The target was the chitin-binding type-2 domain-containing protein of Cnaphalocrocis medinalis granulovirus.

Target sequence: MLNRQHKQRETIGDWYNNRNTPDIENCQQYYNRLGILMSCPHDQRFDIVNTHDCRHYYLTNCKNRYNASFISCENIYNMLPTIEPFRNCNQYIDCSNNHLYTCPPQHNYDIELQKCLPKELVECGSRE

Starting nanobody (VHH), numbered sequentially along the chain: EVQLVESGGGLVQAGGSLRLSCVASGITPSRFYDAWYRQPPGNERDWVATIKGTTEKYADSVKGRFTVSRDNAKNTLYLQMNSLEPEDTATYYCWDVVDDIWGQGTLVTVSS

Computed backbone of the complex, before any changes:
Amino acid sequence: MLNRQHKQRETIGDWYNNRNTPDIENCQQYYNRLGILMSCPHDQRFDIVNTHDCRHYYLTNCKNRYNASFISCENIYNMLPTIEPFRNCNQYIDCSNNHLYTCPPQHNYDIELQKCLPKELVECGSRE
Amino acid sequence: EVQLVESGGGLVQAGGSLRLSCVASGITPSRFYDAWYRQPPGNERDWVATIKGTTEKYADSVKGRFTVSRDNAKNTLYLQMNSLEPEDTATYYCWDVVDDIWGQGTLVTVSS
Repeated sequence: MLNRQHKQRETIGDWYNNRNTPDIENCQQYYNRLGILMSCPHDQRFDIVNTHDCRHYYLTNCKNRYNASFISCENIYNMLPTIEPFRNCNQYIDCSNNHLYTCPPQHNYDIELQKCLPKELVECGSRE
Repeated sequence: EVQLVESGGGLVQAGGSLRLSCVASGITPSRFYDAWYRQPPGNERDWVATIKGTTEKYADSVKGRFTVSRDNAKNTLYLQMNSLEPEDTATYYCWDVVDDIWGQGTLVTVSS
């Protein structure tokens, strides 16, 4: 129950989704619910359309916020083996050896499940 | 172990409606990413509809006539089929995409 005698609080945003808020200029940054400035991982951007959380670069519409380019496997200092999505929706890449894999016919690579699925089920986002 | 069981199929006249159910039994982590497919007699399985979270997608052939929905309290996926046509005749399958589990199918026959 909200106390109406102090002030009519309509909000710090939508009640369900008001845990994180975007930085107005940089798509890779956001404020958590404590108001602390945070950065998404290098392969992610802050999604204000669907999740109100960091989401993969290819799946995020940054709107008017600055969106630094993402290149798969660019960060060679990491040296960790990683599987990353590629700019073609039906492909993914093993960053440990730069081996490019292609999904079976009529399949695309699902970034969030990290596997090839029938293309009808896969959100390509900005991938070709 | 989790099993998916479709029900609600049967014989219906063209223009009619059916509601299919897909009930998950056993311990399931969550129903989040589900799909309906159908296999017409003598043909391959065709995609019908997907629900991921609350986002619904439909094949063009069923848009405006079919509605996918979910009741997580009952561990049940639904497909409401309206304005049925003879070409909708098929065995309908549900698919839990995250766990890669298919149901056994329920037959829908639409007579002209």

All structures and binding effects here are model predictions, and experiments might show something different.

## Step 1: Y33N and V97S

The first step changed two binder residues, with Y33N in CDR1 and V97S in CDR3. Y33 had rested against target L113 and L121 and formed a hydrogen bond to the backbone of L121, while V97 had touched target L117 and L121.

The pair was predicted to be damaging, so the starting design remained the baseline for comparison. The variant had no reliable placement on the target. Putting small polar side chains against a cluster of leucines probably removed useful hydrophobic contact, although the two changes could not be judged separately.

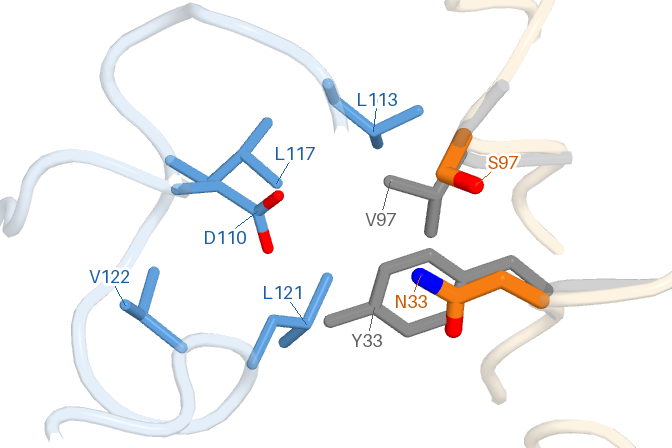
Y33N and V97S are overlaid on the earlier pose near target L113, L117 and L121, with old side chains in gray, new ones in orange and target residues in blue. Only one of the repeated predictions is pictured each time, with dashes for its possible hydrogen bonds; the text goes by what most predictions agree on, which may be fewer bonds.

## Step 2: V98T

Binder V98, in CDR3, only grazed target L113 and K115. V98T kept its branched shape while replacing a methyl group with a hydroxyl.

The change was predicted to be tolerated, with no clear gain, and was not kept. Threonine brushed the same two residues, suggesting that this lightly engaged position could accept some polarity if its size was preserved.

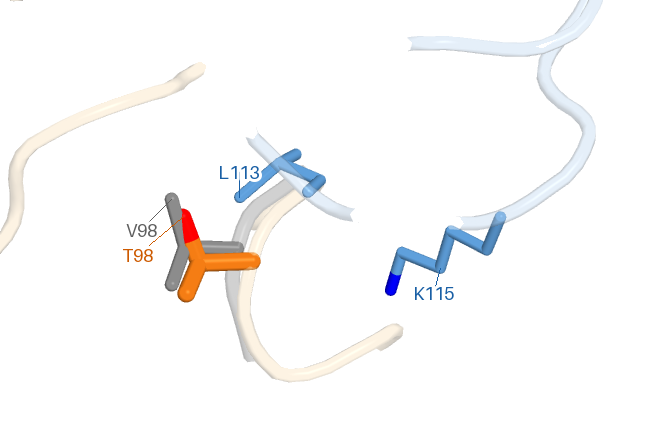
V98T is shown beside target L113 and K115.

## Step 3: K52A and V98A

K52A and V98A trimmed two binder side chains to methyl groups. K52, in CDR2, had formed a salt bridge with target E112 while lying near the like-charged target R55. V98 had made only glancing contact with target L113 and K115.

The modelled interaction got weaker, and both changes were dropped. No dependable pose emerged. Loss of the salt bridge was a plausible cause, but shortening residue 98 may also have contributed.

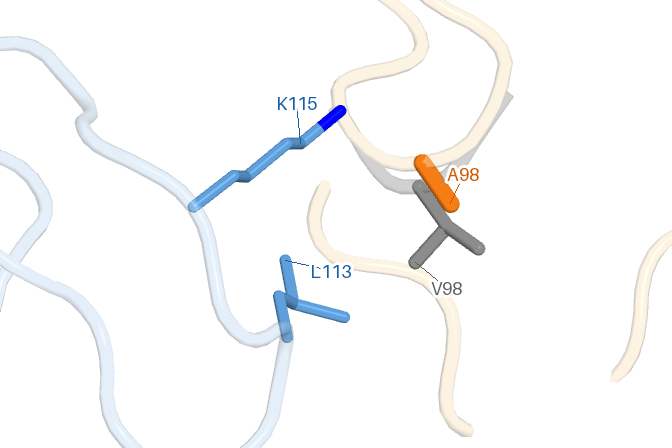
V98A is overlaid on the earlier pose beside target L113 and K115.

## Step 4: V97I

V97I added one carbon to the binder valine that sat against target L117 and L121.

This was predicted to destabilize the complex, and the baseline kept valine. The variant's position on the target was uncertain. Since isoleucine is also hydrophobic, the likelier problem was a lack of room for its extra bulk.

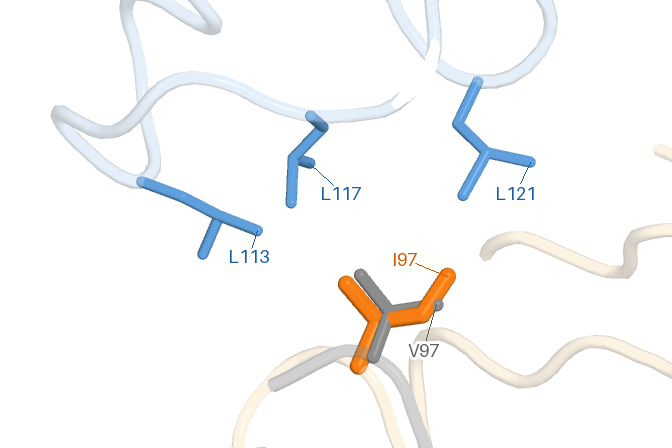
V97I is shown among target L113, L117 and L121.

## Step 5: V97L

V97L replaced the same valine, next to target L117 and L121, with a side chain that branches farther from the backbone.

Leucine was predicted to be damaging and was not retained. It too gave no trustworthy pose. Together with the isoleucine result, this suggested that position 97 depended on a compact shape as well as hydrophobic character.

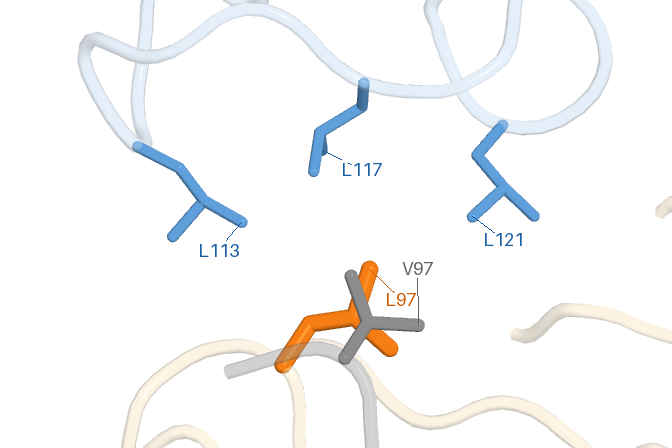
V97L is shown with target L113, L117 and L121.

## Step 6: V98L

V98L lengthened the binder side chain that had just reached target L113 and K115.

The modelled interaction weakened, leaving the baseline unchanged. With no settled pose, there were no new contacts to interpret. Threonine had been tolerated here, so the position may have preferred something close to valine in size and shape. A light contact does not always mean there is space to fill.

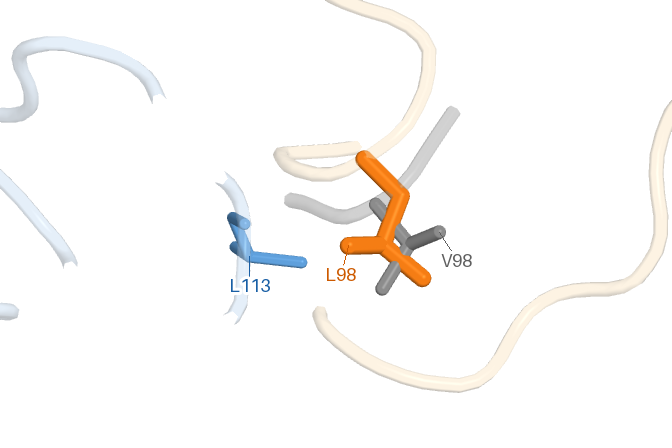
V98L is shown next to target L113.

## Step 7: K52R

K52R kept the positive charge of binder K52, which paired with target E112 near target R55, but carried it on a longer side chain.

The change was predicted to be highly advantageous and entered the baseline. R52 formed salt bridges with both D110 and E112 of the target, and binder T50 gained contact with target L121. Arginine's broad guanidinium group can engage neighboring carboxylates together, which probably suited this acidic patch better than lysine's single amino group.

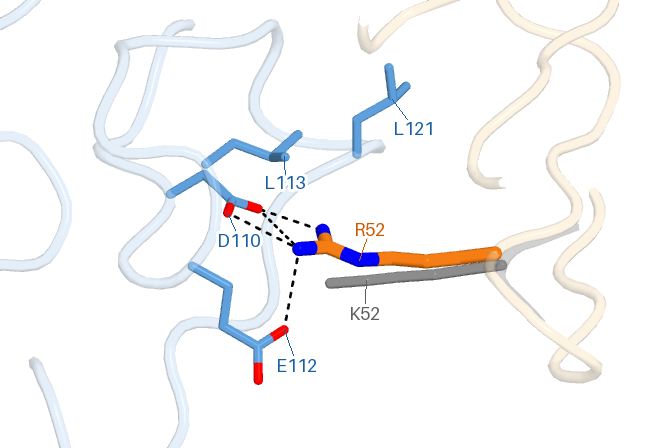
K52R is shown with target D110, E112, L113 and L121.

## Step 8: V98T with R52

V98T was next applied to the baseline containing R52. In this complex, binder V98 made a backbone hydrogen bond to target K115.

The modelled interaction stayed about the same, and valine was kept. T98 only skimmed K115, and the hydrogen bond was no longer seen, suggesting that this bond contributed little overall.

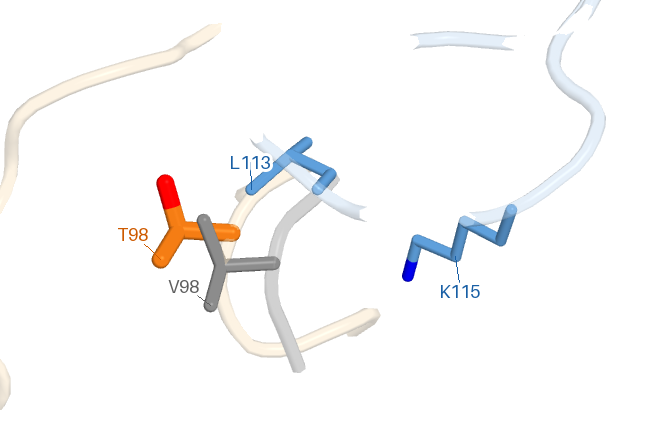
V98T is shown near target L113 and K115.

## Step 9: V97L with R52

V97L was also revisited. Binder V97 now made a backbone hydrogen bond to target K115 in addition to touching target L117 and L121.

The change was predicted to destabilize the complex severely and was discarded. Once again the nanobody could not be placed with confidence. The added salt bridge at position 52 apparently could not compensate for a poor fit in CDR3.

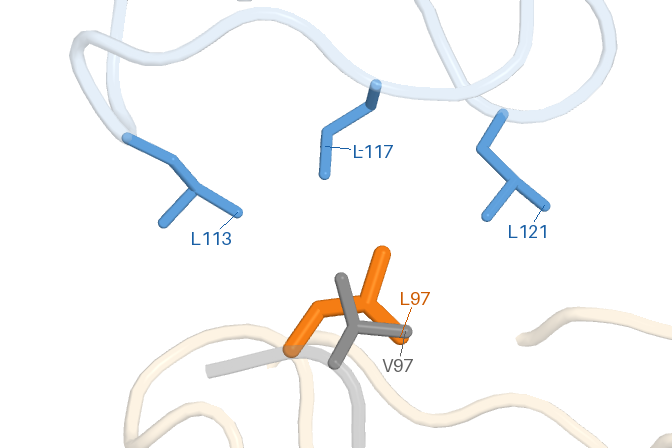
V97L is shown beside target L113, L117 and L121.

## Step 10: Y33D and R52T

Y33D replaced the binder ring that lay against target L113 and L121 and hydrogen-bonded to the L121 backbone. R52T replaced the arginine that bridged target D110 and E112.

The modelled interaction became much weaker, and the baseline stood. No reliable pose was found. Removing a positive charge and adding a negative one near an acidic patch was probably unfavorable, as was exchanging a ring for a carboxylate beside leucines. Each change's share remained unknown.

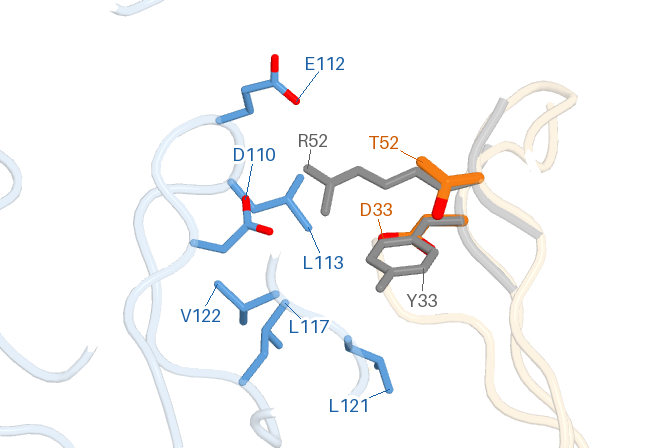
Y33D and R52T are overlaid on the earlier pose near target D110, E112, L113 and L121.

## Step 11: Y33N

Y33N alone put a small, neutral amide in place of the binder tyrosine that contacted target L113 and L121.

It was predicted to be very damaging and was not carried forward. The variant lacked a well-defined pose. In this baseline, the interface seemed to rely on the tyrosine's packing, its hydrogen bond to the target backbone, or both.

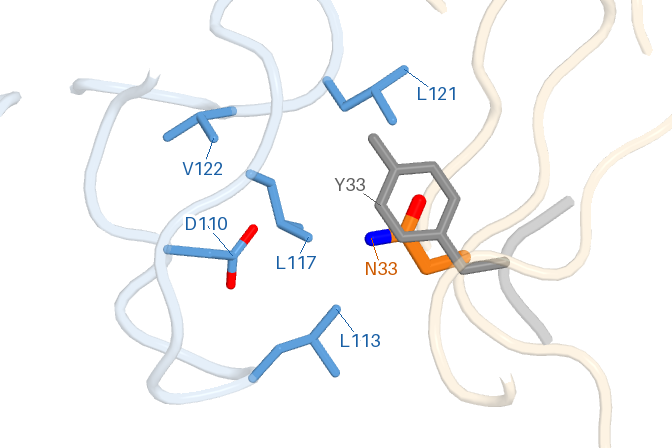
Y33N is shown with target D110, L113, L117, L121 and V122.

## Step 12: Y33F and G53Y

Y33F removed the hydroxyl from binder Y33, which had touched target L113 and L121 and hydrogen-bonded to the latter's backbone. G53Y added a large side chain at a CDR2 position with no consistent target contact.

Together they were predicted to stabilize the complex, and both joined the baseline. The pose shifted. F33 lost the hydrogen bond but contacted target L113, L117 and L121, while Y53 reached target I12, W15, N50, T51 and R55. In CDR1, binder S30 gained a hydrogen bond to target D14, R31 a backbone hydrogen bond to target W15, and F32 a contact with target I12.

CDR3 loosened in exchange: binder W95 left target P118, and V97 lost its links to target K115 and L117. The new surface around Y53 plausibly outweighed those losses, though neither change was tested alone.

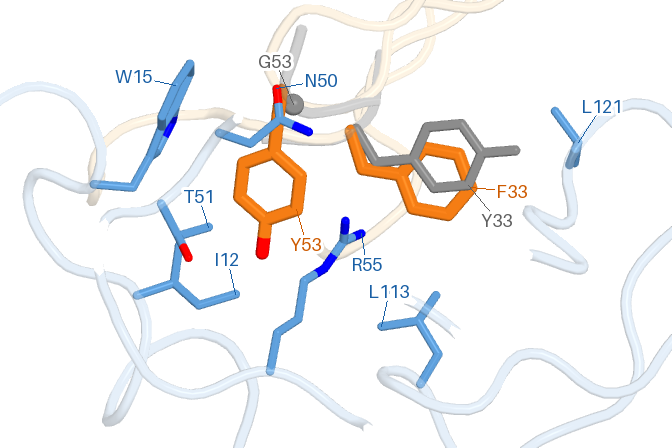
Y33F and G53Y are shown with the old binder overlaid on the new pose, near target I12, W15, N50, T51, R55, L113 and L121.

## Step 13: F33T

F33T exchanged the binder ring lying against target L113, L117 and L121 for a small, branched, polar side chain.

The modelled interaction got stronger, and this variant became the baseline. T33 itself scarcely reached L121. However, binder F32 gained contacts with target E112 and L113, and binder T50 formed a hydrogen bond to the backbone of target E120, while binder N72 lost contact with target W15.

The smaller residue may have let its neighbors settle closer. Asparagine had been damaging here before Y53 arrived and the pose shifted, so the need for a ring may have depended on the pose, although threonine's different shape could also have mattered.

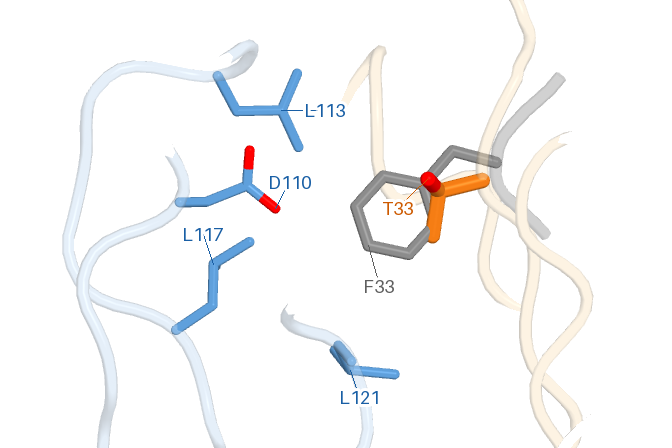
F33T is shown with target D110, L113, L117 and L121.

## Step 14: P29L and T55F

P29L altered a binder CDR1 residue with no lasting target contact. T55F enlarged a CDR2 residue that lightly touched target N50.

The combination was predicted to be strongly damaging and was set aside. L29 still made no regular contact, while F55 met target E123 in a shifted pose. Binder T33, Y53 and T54 gained interactions, but binder R31 and F32 lost their hold on target W15, and R52 stopped packing against target E123. These losses probably cost more than the new contacts returned.

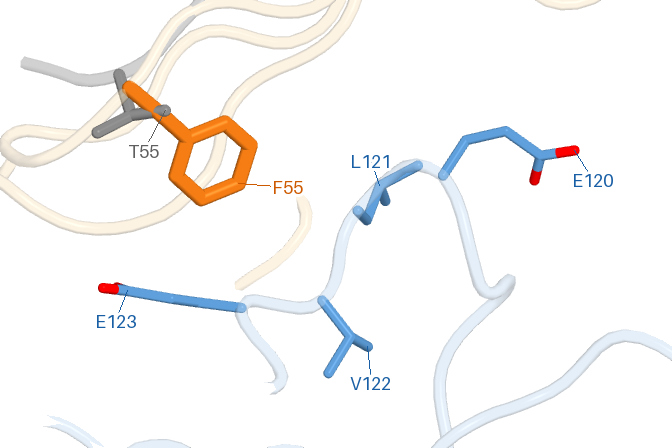
T55F is shown with the old binder overlaid on the new pose, near target E120, L121, V122 and E123.

## Step 15: F32I and T55F

T55F was next paired with F32I. Binder F32 had lain against target W15, E112 and L113, while T55 had grazed target N50.

The pair was predicted to destabilize the complex, and neither change was kept. The pose moved, with F55 again on target E123 and I32 retaining E112 and L113 but not W15. Binder R31 lost its backbone hydrogen bond to W15, and Y53 lost its packing against W15 and N50. Gains elsewhere, including binder A35 against target L121, apparently did not make up for this.

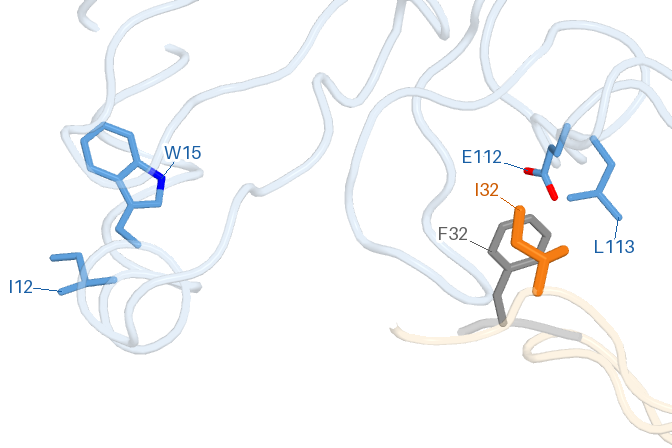
F32I is shown with target I12, W15, E112 and L113.

## Step 16: T55F

T55F was then made alone, replacing the small binder threonine at the edge of target N50.

The modelled interaction got far weaker, so the baseline kept threonine. F55 again lay against target E123 in a shifted pose. Binder T54 gained contacts with target N50 and E123, and W95 regained target P118, but binder R31 and F32 lost their interactions with target W15.

This showed that T55F was enough to cause a large predicted loss. All three variants containing it gave up contacts with W15, suggesting that accommodating the bulky ring drew CDR1 away from that residue.

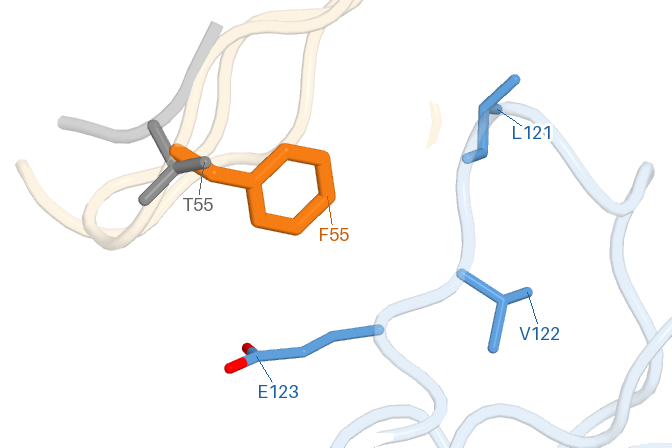
T55F is shown with the old binder overlaid on the new pose, beside target L121, V122 and E123.

## The resulting design

The best design was the baseline reached in step 13. It differed from the start by Y33T, K52R and G53Y, and its modelled interaction was far stronger, with a confidently predicted interface.

Final sequence: EVQLVESGGGLVQAGGSLRLSCVASGITPSRFTDAWYRQPPGNERDWVATIRYTTEKYADSVKGRFTVSRDNAKNTLYLQMNSLEPEDTATYYCWDVVDDIWGQGTLVTVSS

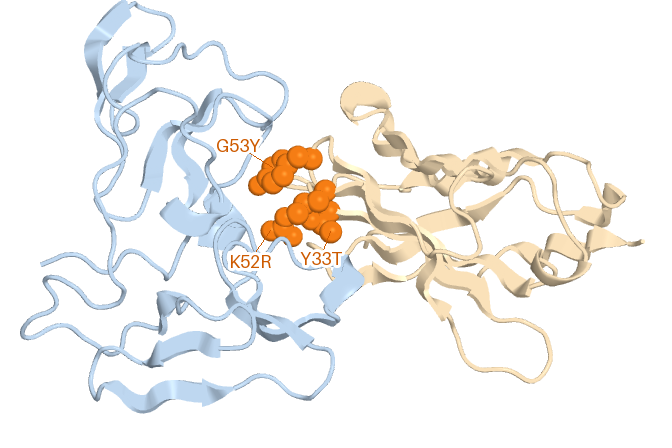
The whole final complex is shown with the target in pale blue, the binder in pale orange and the side chains from Y33T, K52R and G53Y as orange spheres.

The predictions favored a binder that engaged both the target's acidic patch and the surface around its W15. Arginine at binder position 52 gave the clearest single gain and ultimately paired with target D110, E112 and E123, despite lying near target R55. Aromatic side chains at binder positions 32 and 53 each spanned target W15 and E112, with Y53 also covering target N50, T51 and R55. Binder R31, T54 and N72 supported this region through hydrogen bonds to target W15, N50 and Y16, respectively.

Target L121 provided a hydrophobic anchor for binder T50, W95 and V97, while binder W47 rested on target E120 and V98 on target L113. Compact side chains were favored here: valine at 97, valine or threonine at 98 in the baselines where it was varied, and threonine at 33 once Y53 was present.

The predictions argued against enlarging binder residues 97 or 98, against combinations that removed the positive charge at 52, and against asparagine at 33 in the earlier pose. They also disfavored phenylalanine at 55, whose new contact repeatedly came with a weaker modelled hold on target W15.